Mutating an antibody Fv against Thermogymnomonas acidicola acylphosphatase

The target acylphosphatase: MGMKSYRVRFFGRVQGVNFRRSTADMARRLGVRGWVMNMPDGSVEALLQGPEERVRELVDYCRTSIRLASVTRVQLEEVEAEEFMDFTVRL

The starting Fv: VH: EVQLVESGGGLVQPGGSLRLSCAASGFTLKAESFHWVRQAPGKGLEWVASIYVWFRRTSYADSVKGRFTISADTSKNTAYLQMNSLRAEDTAVYYCARDEGEPGEISDDGGFAYWGQGTLVTVSS VL: DIQMTQSPSSLSASVGDRVTITCRASQSVSGNFLAWYQQKPGKAPKLLIYSTSELASGVPSRFSGSRSGTDFTLTISSLQPEDFATYYCQQYHKGNRWTFGQGTKVELK

Predicted structure:
């Protein structure tokens, strides 16, 4: 089953471009749990919980496939986290 | 001090192969990305290939796609460029470079902060 | 794909001059995906500016970068003897690709 938790930060033109909704929709399709939220500095932070290959696939989608977004930097770190049952958009 | 060292350059005939290495030393943390950039004699800089190790991504300039393969050995903090089917236009000094990114970090807007001194590849009959 | 046209291809200047080098993208780009490098003969390039306007570590403040639309500019406010070199811009493209400008040689007048 290989479930892992990752804290991810996306930088660039990532707010006001449907980024969080697009991330959540793809996360649910991939079976990735956790959350995504806008940060005060203009970045987007997510906690992504799932198999490593599914998390990688989701991060690649967010980097390259959200049409109105332009991701310039990604920071990803494996972390310990509580178990989530769904994927939510946080404010 | 932080240093990138290329090796493996030399003289080769058209159609031949070479393997370049880029070893990183003096870094306290491993790299996420390595890049190869070449410069033909008297010419400008040309990006060749990039690898992102945690993300398992490679990318290539159109001029080398299908002939060159970039790889990395994360345990040695070393990148490689396998160059096959070499042509005269591949003659250049080959630099390796990296950004500030650590494993799990992509910094495409951060520029190439570290460069090696280059290794010369000459492709001639 | 986006093409980067650098101008001028060369220029002559004196110590103390204000020098401006422009890179123009072939189409509108979003984000701050441009870097500037200095290269002296026989040496590797050195990063000067990243993210359009951020100074790299150890780079003197006489160097600055800016953007207006598809035009990106490197400015040296007061040219010093060590600044005679060739300068390259570099643009990031989605899909993990990069393009360098053709270079601008700055020569002593």
């Amino acid at each position: 089953m290989g479930m892992k938790s990752y804290r991810v930060r996306f930088f660039g033109r990532v707010q006001g471009v449907n980024f969080r909704r697009s991330t959540a929709d793809m996360a649910r399709r991939l079976g990735v749990r956790g959350w995504v939220m806008n940060m005060p500095d203009g970045s987007v932070e997510a906690l992504l919980q799932g198999p490593e290959e599914r998390v990688r696939e989701l991060v690649d989608y967010c980097r390259t496939s959200i049409r109105l977004a332009s991701v310039t930097r990604v920071q990803l770190e494996e972390v310990e986290a509580e178990e989530f049952m769904d994927f939510t958009v946080r404010l | 001090e932080v240093q990138l060292v290329e090796s493996g350059g030399g003289l080769v005939q058209p159609g031949g192969s070479l393997r370049l290495s880029c070893a990183a030393s003096g870094f306290t943390l491993k790299a996420e990305s390595f890049h190869w950039v070449r410069q033909a004699p008297g010419k400008g800089l040309e990006w060749v290939a990039s690898i992102y190790v945690w993300f398992r991504r490679t990318s290539y300039a159109d001029s080398v796609k299908g002939r060159f393969t970039i790889s990395a050995d994360t345990s040695k903090n070393t990148a490689y460029l396998q160059m096959n089917s070499l042509r005269a236009e591949d003659t250049a000094v080959y630099y390796c470079a990296r950004d500030e990114g650590e494993p799990g970090e992509i910094s495409d807007d951060g520029g190439f902060a570290y460069w090696g001194q280059g290794t010369l590849v000459t492709v001639s009959s | 794909d986006i093409q980067m046209t650098q101008s001028p291809s060369s220029l002559s200047a004196s110590v103390g001059d204000r020098v401006t080098i422009t890179c123009r993208a072939s189409q509108s780009v979003s984000g701050n995906f441009l870097a500037w490098y200095q290269q002296k003969p026989g040496k590797a390039p050195k990063l000067l500016i990243y993210s359009t306007s951020e100074l790299a570590s150890g780079v003197p403040s006489r160097f600055s970068g800016s953007r207006s639309g598809t035009d990106f500019t490197l400015t040296i406010s007061s040219l010093q003897p060590e600044d005679f070199a060739t300068y390259y811009c570099q643009q990031y493209h989605k899909g993990n690709r990069w393009t360098f400008g053709q270079g601008t040689k700055v020569e002593l007048k």

The site is a helix carrying target R56, D60 and R63, a strand running from T72 to L76, and the loop between them. CDR-H2 lies against the helix, CDR-H3 pairs with the strand through backbone hydrogen bonds, and the light chain reaches target R63, T64 and T72.

Antibody residues are marked heavy or light, and unmarked residues belong to the target. Numbering is sequential along each chain. Every structure and outcome here is a computational prediction, and none comes from an assay.

1. Heavy F55I replaces a CDR-H2 ring that rests on V59. Upon this mutation, the complex is predicted to form more readily, and the mutant becomes the template, the best design so far. The isoleucine lies against D60 and R63, while heavy W54 gains a hydrogen bond to E52 and heavy E105 one to Q75. The smaller side chain may let the loops settle better.

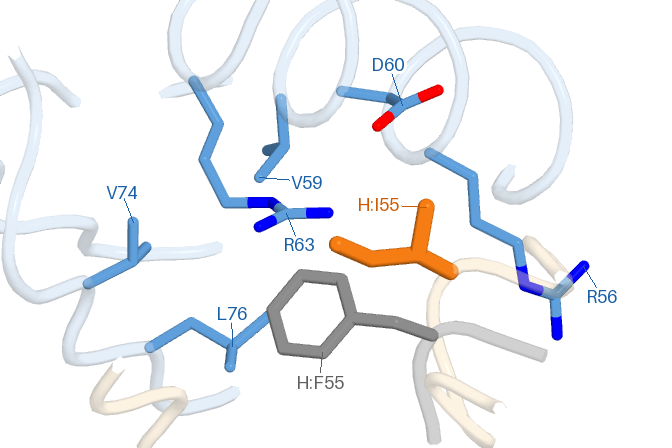
Heavy F55I, with the old side chain gray, the new one orange, and target residues including V59, D60 and R63 blue. Each close-up shows one of several predicted models, with close polar atoms joined by dashes; the description keeps to bonds found in a majority of the models.

2. Heavy I55D/light K94Y changes that isoleucine and a CDR-L3 lysine that touches T64 and hydrogen-bonds to the backbone of I66 and A69. Following these mutations, the Fv is expected to bind far more weakly. No reliable pose emerges. A carboxylate beside D60 and the loss of the lysine's bonds are both plausible costs.

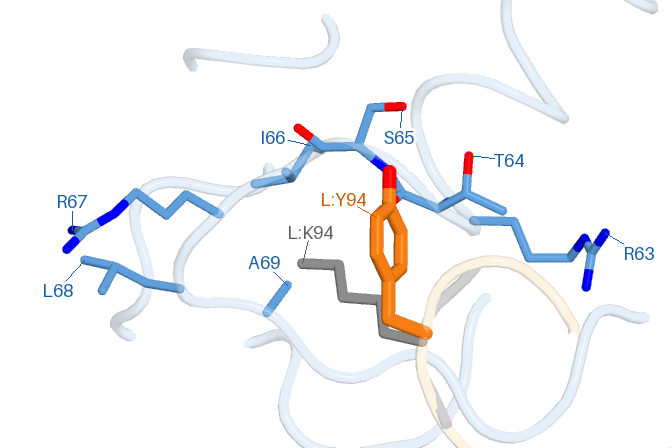
Light K94Y, overlaid on the template's pose, beside target R63 through A69.

3. Heavy W54F/G101S alters a glycine with no steady contact and a tryptophan that nestles among Y6, V55, R56, V59 and L76 and bonds to E52. The modelled interface is plausibly much less stable. Phenylalanine keeps Y6, R56 and L76 but gives up V55, V59 and E52, and heavy I55 leaves R63. The serine makes no steady contact either, so the smaller ring is the likelier cause.

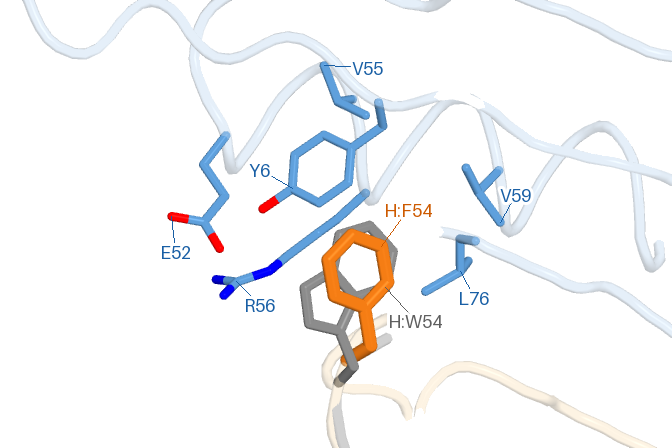
Heavy W54F among target Y6, E52, V55, R56, V59 and L76.

4. Heavy R57H/G104I changes an arginine salt-bridged to D60 and a glycine whose backbone pairs with L76. Once these are made, the predicted interaction is undermined. Isoleucine keeps the pairing and leans on L76, but histidine only grazes R63. Heavy I55 and heavy D108 also lose R63, and light K94 loses I66. The missing bridge to D60 may outweigh the added packing.

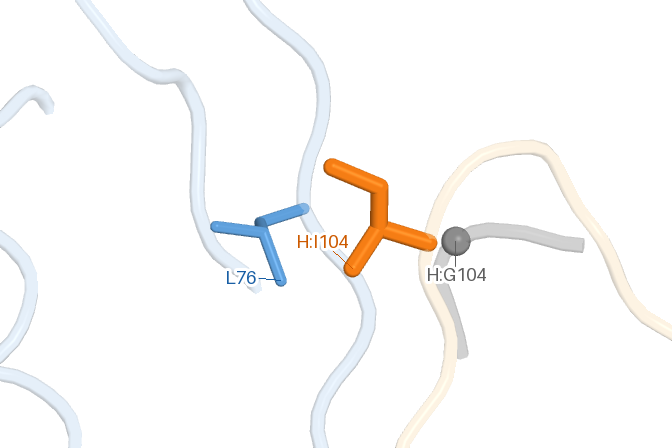
Heavy G104I beside target L76.

5. Heavy R56Y/light N96D replaces an arginine lying against the like-charged target R56 and an asparagine hydrogen-bonded to R63. In the model, the pair seems unfavorable to binding. Tyrosine still touches target R56, now without repulsion, and aspartate forms a salt bridge with R63. These contacts do not explain the decline.

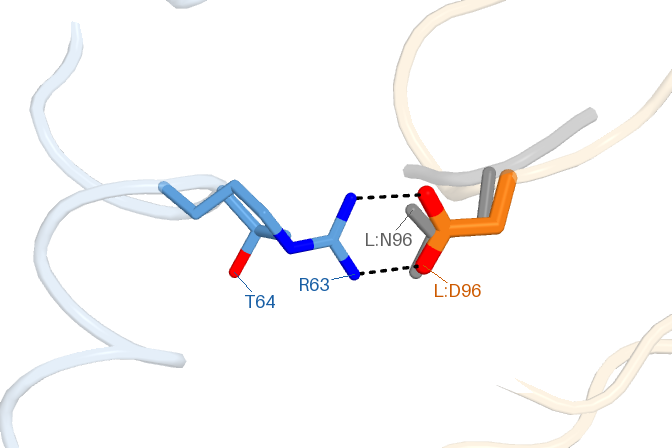
Light N96D near target R63 and T64.

6. Heavy A31P/I55T changes a CDR-H1 alanine that brushes L76 and the isoleucine on D60 and R63. With these mutations, the complex is computed to form less readily. Proline has no steady contact, and threonine keeps only D60. Heavy R56 and light K94 also lose their packing against the helix. Either a more polar side chain or a stiffer loop could be responsible.

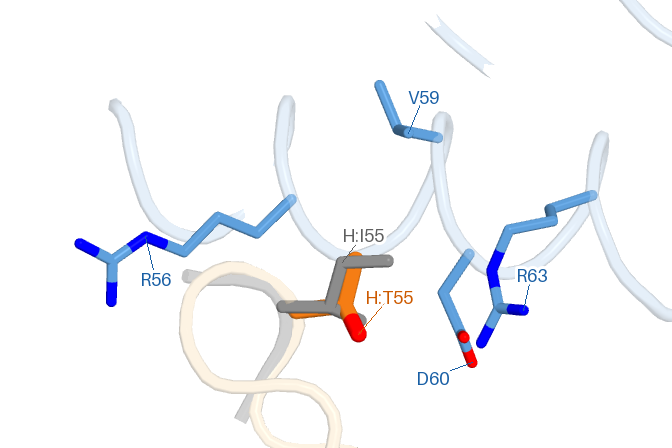
Heavy I55T with target R56, V59, D60 and R63.

7. Heavy W54L/I106M replaces the tryptophan between helix and strand and an isoleucine that touches R63 and pairs with the V74 backbone. The Fv is then predicted to bind more weakly. Methionine preserves both contacts, whereas leucine keeps only L76 and a backbone bond to target R56. Gains elsewhere, including a bridge from heavy R56 to E52, apparently cannot make up for the indole.

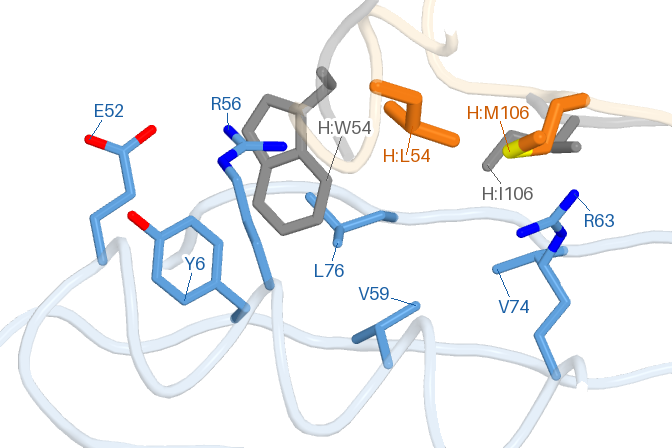
Heavy W54L/I106M with target Y6, R56, R63, V74 and L76.

8. Heavy D108V/light N96D changes two partners of R63: a salt-bridged aspartate, which also pairs with the T72 backbone, and the hydrogen-bonded asparagine. The modelled interface is plausibly more stable, and this becomes the template. Valine keeps the pairing and adds side-chain contact with T72, while light D96 takes over the bridge. Valine suits a strand, and a single acid at R63 may suit it better than the two in mutant 5, though neither mutation is tested alone.

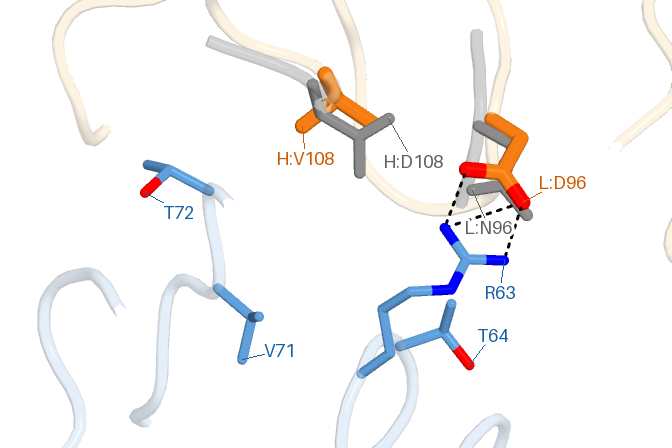
Heavy D108V/light N96D with target R63, T64, V71 and T72.

9. Heavy W54N/G104H changes the tryptophan spanning Y6, V59 and L76 and the glycine paired with L76. Once both are in place, the predicted interaction is severely undermined. The Fv cannot be placed with confidence. A small amide is probably a poor match for this largely nonpolar patch, although the histidine may contribute.

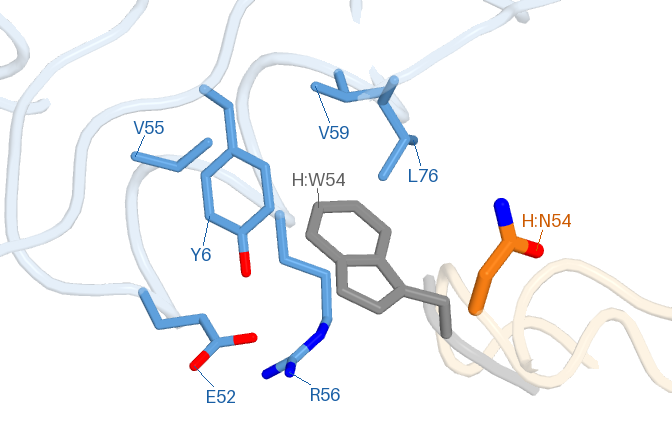
Heavy W54N, overlaid on the template's pose, among target Y6, E52, R56, V59 and L76.

10. Heavy I55E/G104N replaces the isoleucine, now against target R56 and R63, and the same glycine at L76. Placed in the template, the pair seems unfavorable to predicted binding. Asparagine keeps the backbone bond. Glutamate bridges to R63 but sits close to D60, and heavy W54 loses its bond to E52. Repulsion from D60 would fit both this result and mutant 2.

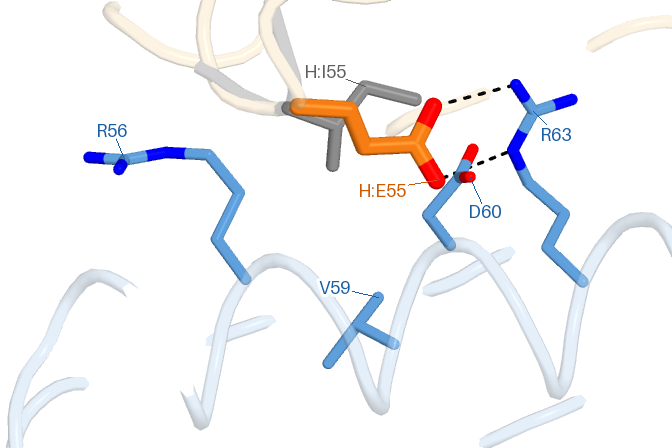
Heavy I55E with target R56, V59, D60 and R63.

11. Heavy G104V/E105D changes the glycine paired with L76 and a glutamate that bridges to R73 and bonds to Q75. The complex is predicted to form about as readily, and the template stays. The loop appears to shift register: valine lies on R73 and Q75, aspartate bonds to the V74 and L76 backbone, and heavy D109 picks up R73. The two arrangements seem to be an even trade.

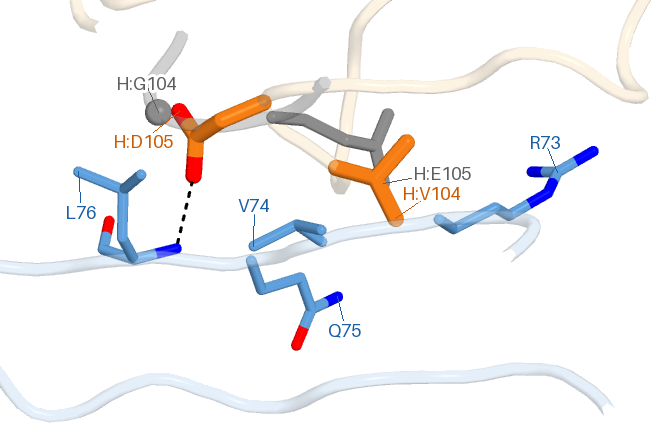
Heavy G104V/E105D along target R73 through L76.

12. Heavy R57K/G101S changes the arginine that bridges to D60 and now bonds to T64, along with the glycine that has no steady contact. Following these mutations, the Fv is expected to bind more strongly, and it becomes the template. Lysine keeps the bridge, serine finds no steady partner, and light F33 gains S70, while heavy I55 slips off target R56 and R63. The contacts offer no clear reason for the gain.

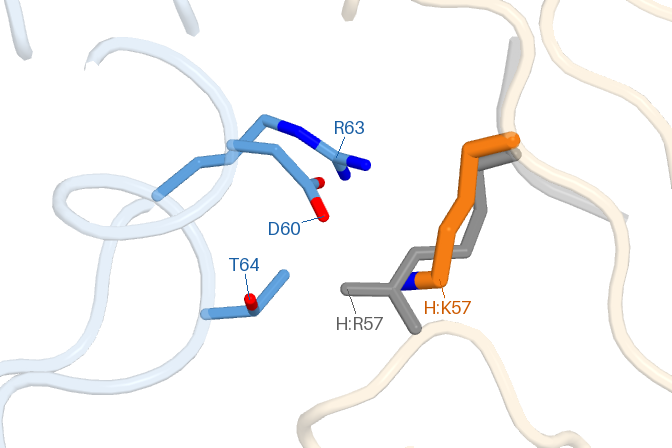
Heavy R57K near target D60, R63 and T64.

13. Heavy R56Y/light D96W replaces the arginine against target R56 and the aspartate that bridges to R63 near D60. The modelled interface is plausibly far less stable, with no dependable pose. Tryptophan cannot form the bridge and may crowd the helix, but the tyrosine, also present in mutant 5, is suspect too.

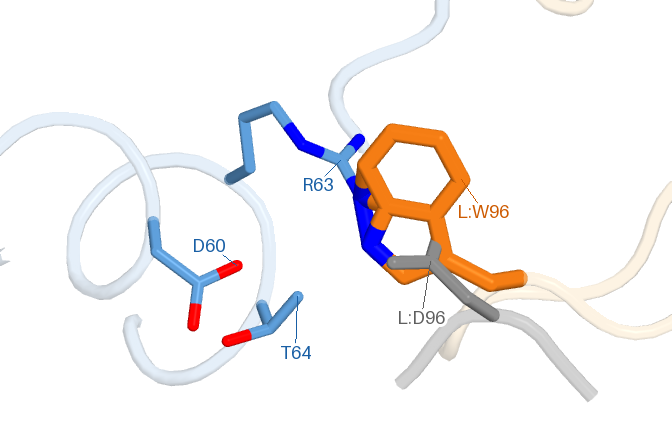
Light D96W with target D60, R63 and T64.

14. Light Y92F/K94E alters a tyrosine that skims R63 and T64 and the lysine bonded to the backbone of I66, R67 and A69. Once these are made, the computed interaction is weakened. Neither new residue holds a contact, and light S30 and light F33 both lose S70. Glutamate cannot donate hydrogen bonds to backbone carbonyls, which probably releases the target loop.

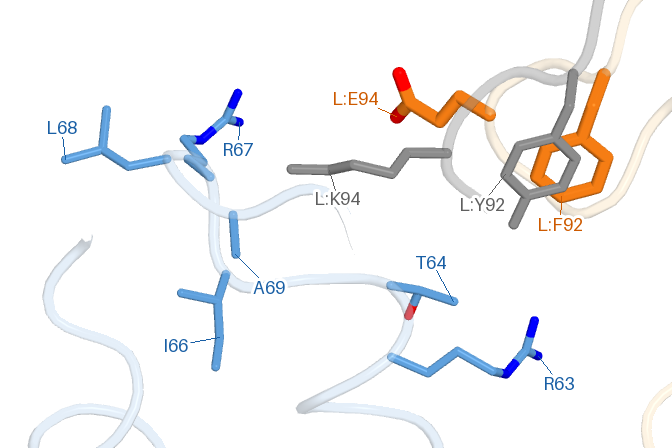
Light Y92F/K94E beside target R63, T64 and I66 through A69.

15. Heavy K57R/light S30R reverts the lysine bridged to D60 and replaces a CDR-L1 serine bonded to S70. In the model, the pair seems unfavorable to binding. Heavy R57 keeps the bridge, while light R30 gives up S70 and scarcely reaches R13. The lost hydrogen bond, a preference for lysine, or both may account for this.

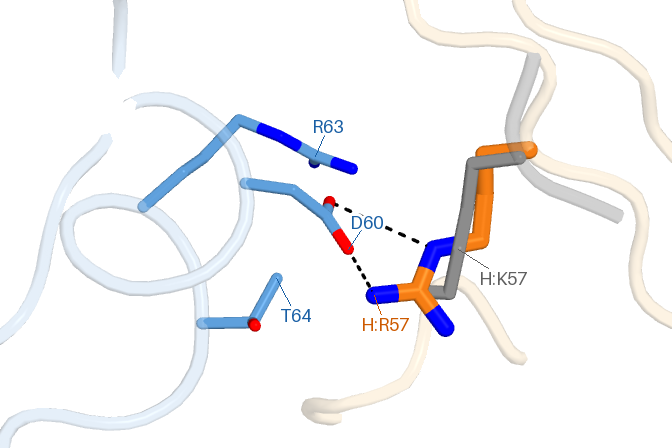
Heavy K57R near target D60, R63 and T64.

The best design is mutant 12, carrying heavy F55I/R57K/G101S/D108V and light N96D. It is predicted to bind far better than the starting Fv, with a confidently modelled interface.

Its sequence: VH: EVQLVESGGGLVQPGGSLRLSCAASGFTLKAESFHWVRQAPGKGLEWVASIYVWIRKTSYADSVKGRFTISADTSKNTAYLQMNSLRAEDTAVYYCARDESEPGEISVDGGFAYWGQGTLVTVSS VL: DIQMTQSPSSLSASVGDRVTITCRASQSVSGNFLAWYQQKPGKAPKLLIYSTSELASGVPSRFSGSRSGTDFTLTISSLQPEDFATYYCQQYHKGDRWTFGQGTKVELK

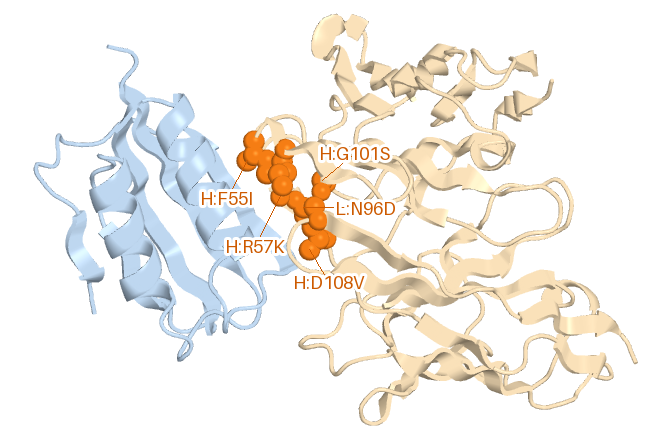
The final complex, with the target pale blue, the Fv pale orange, and side chains that differ from the start as orange spheres.

Against the helix, the predictions favor tryptophan at heavy 54, covering Y6, R56, V59 and L76 while bonding to E52. They favor an aliphatic side chain such as isoleucine at heavy 55, and a positive charge facing D60 at heavy 57, lysine in the best design. R63 is best met by aspartate at light 96, combined with valine at heavy 108 on T72. Along the strand, heavy 104, 106 and 108 hold L76, V74 and T72 through the backbone, leaving some latitude in side chains. The target loop calls for hydrogen-bond donors: lysine at light 94 and probably serine at light 30.

The predictions argue against smaller residues at heavy 54, acidic or polar ones at heavy 55, tyrosine at heavy 56, and losing the positive charge at heavy 57 or light 94. These cautions are inferred from paired mutations, since only heavy F55I is tested alone.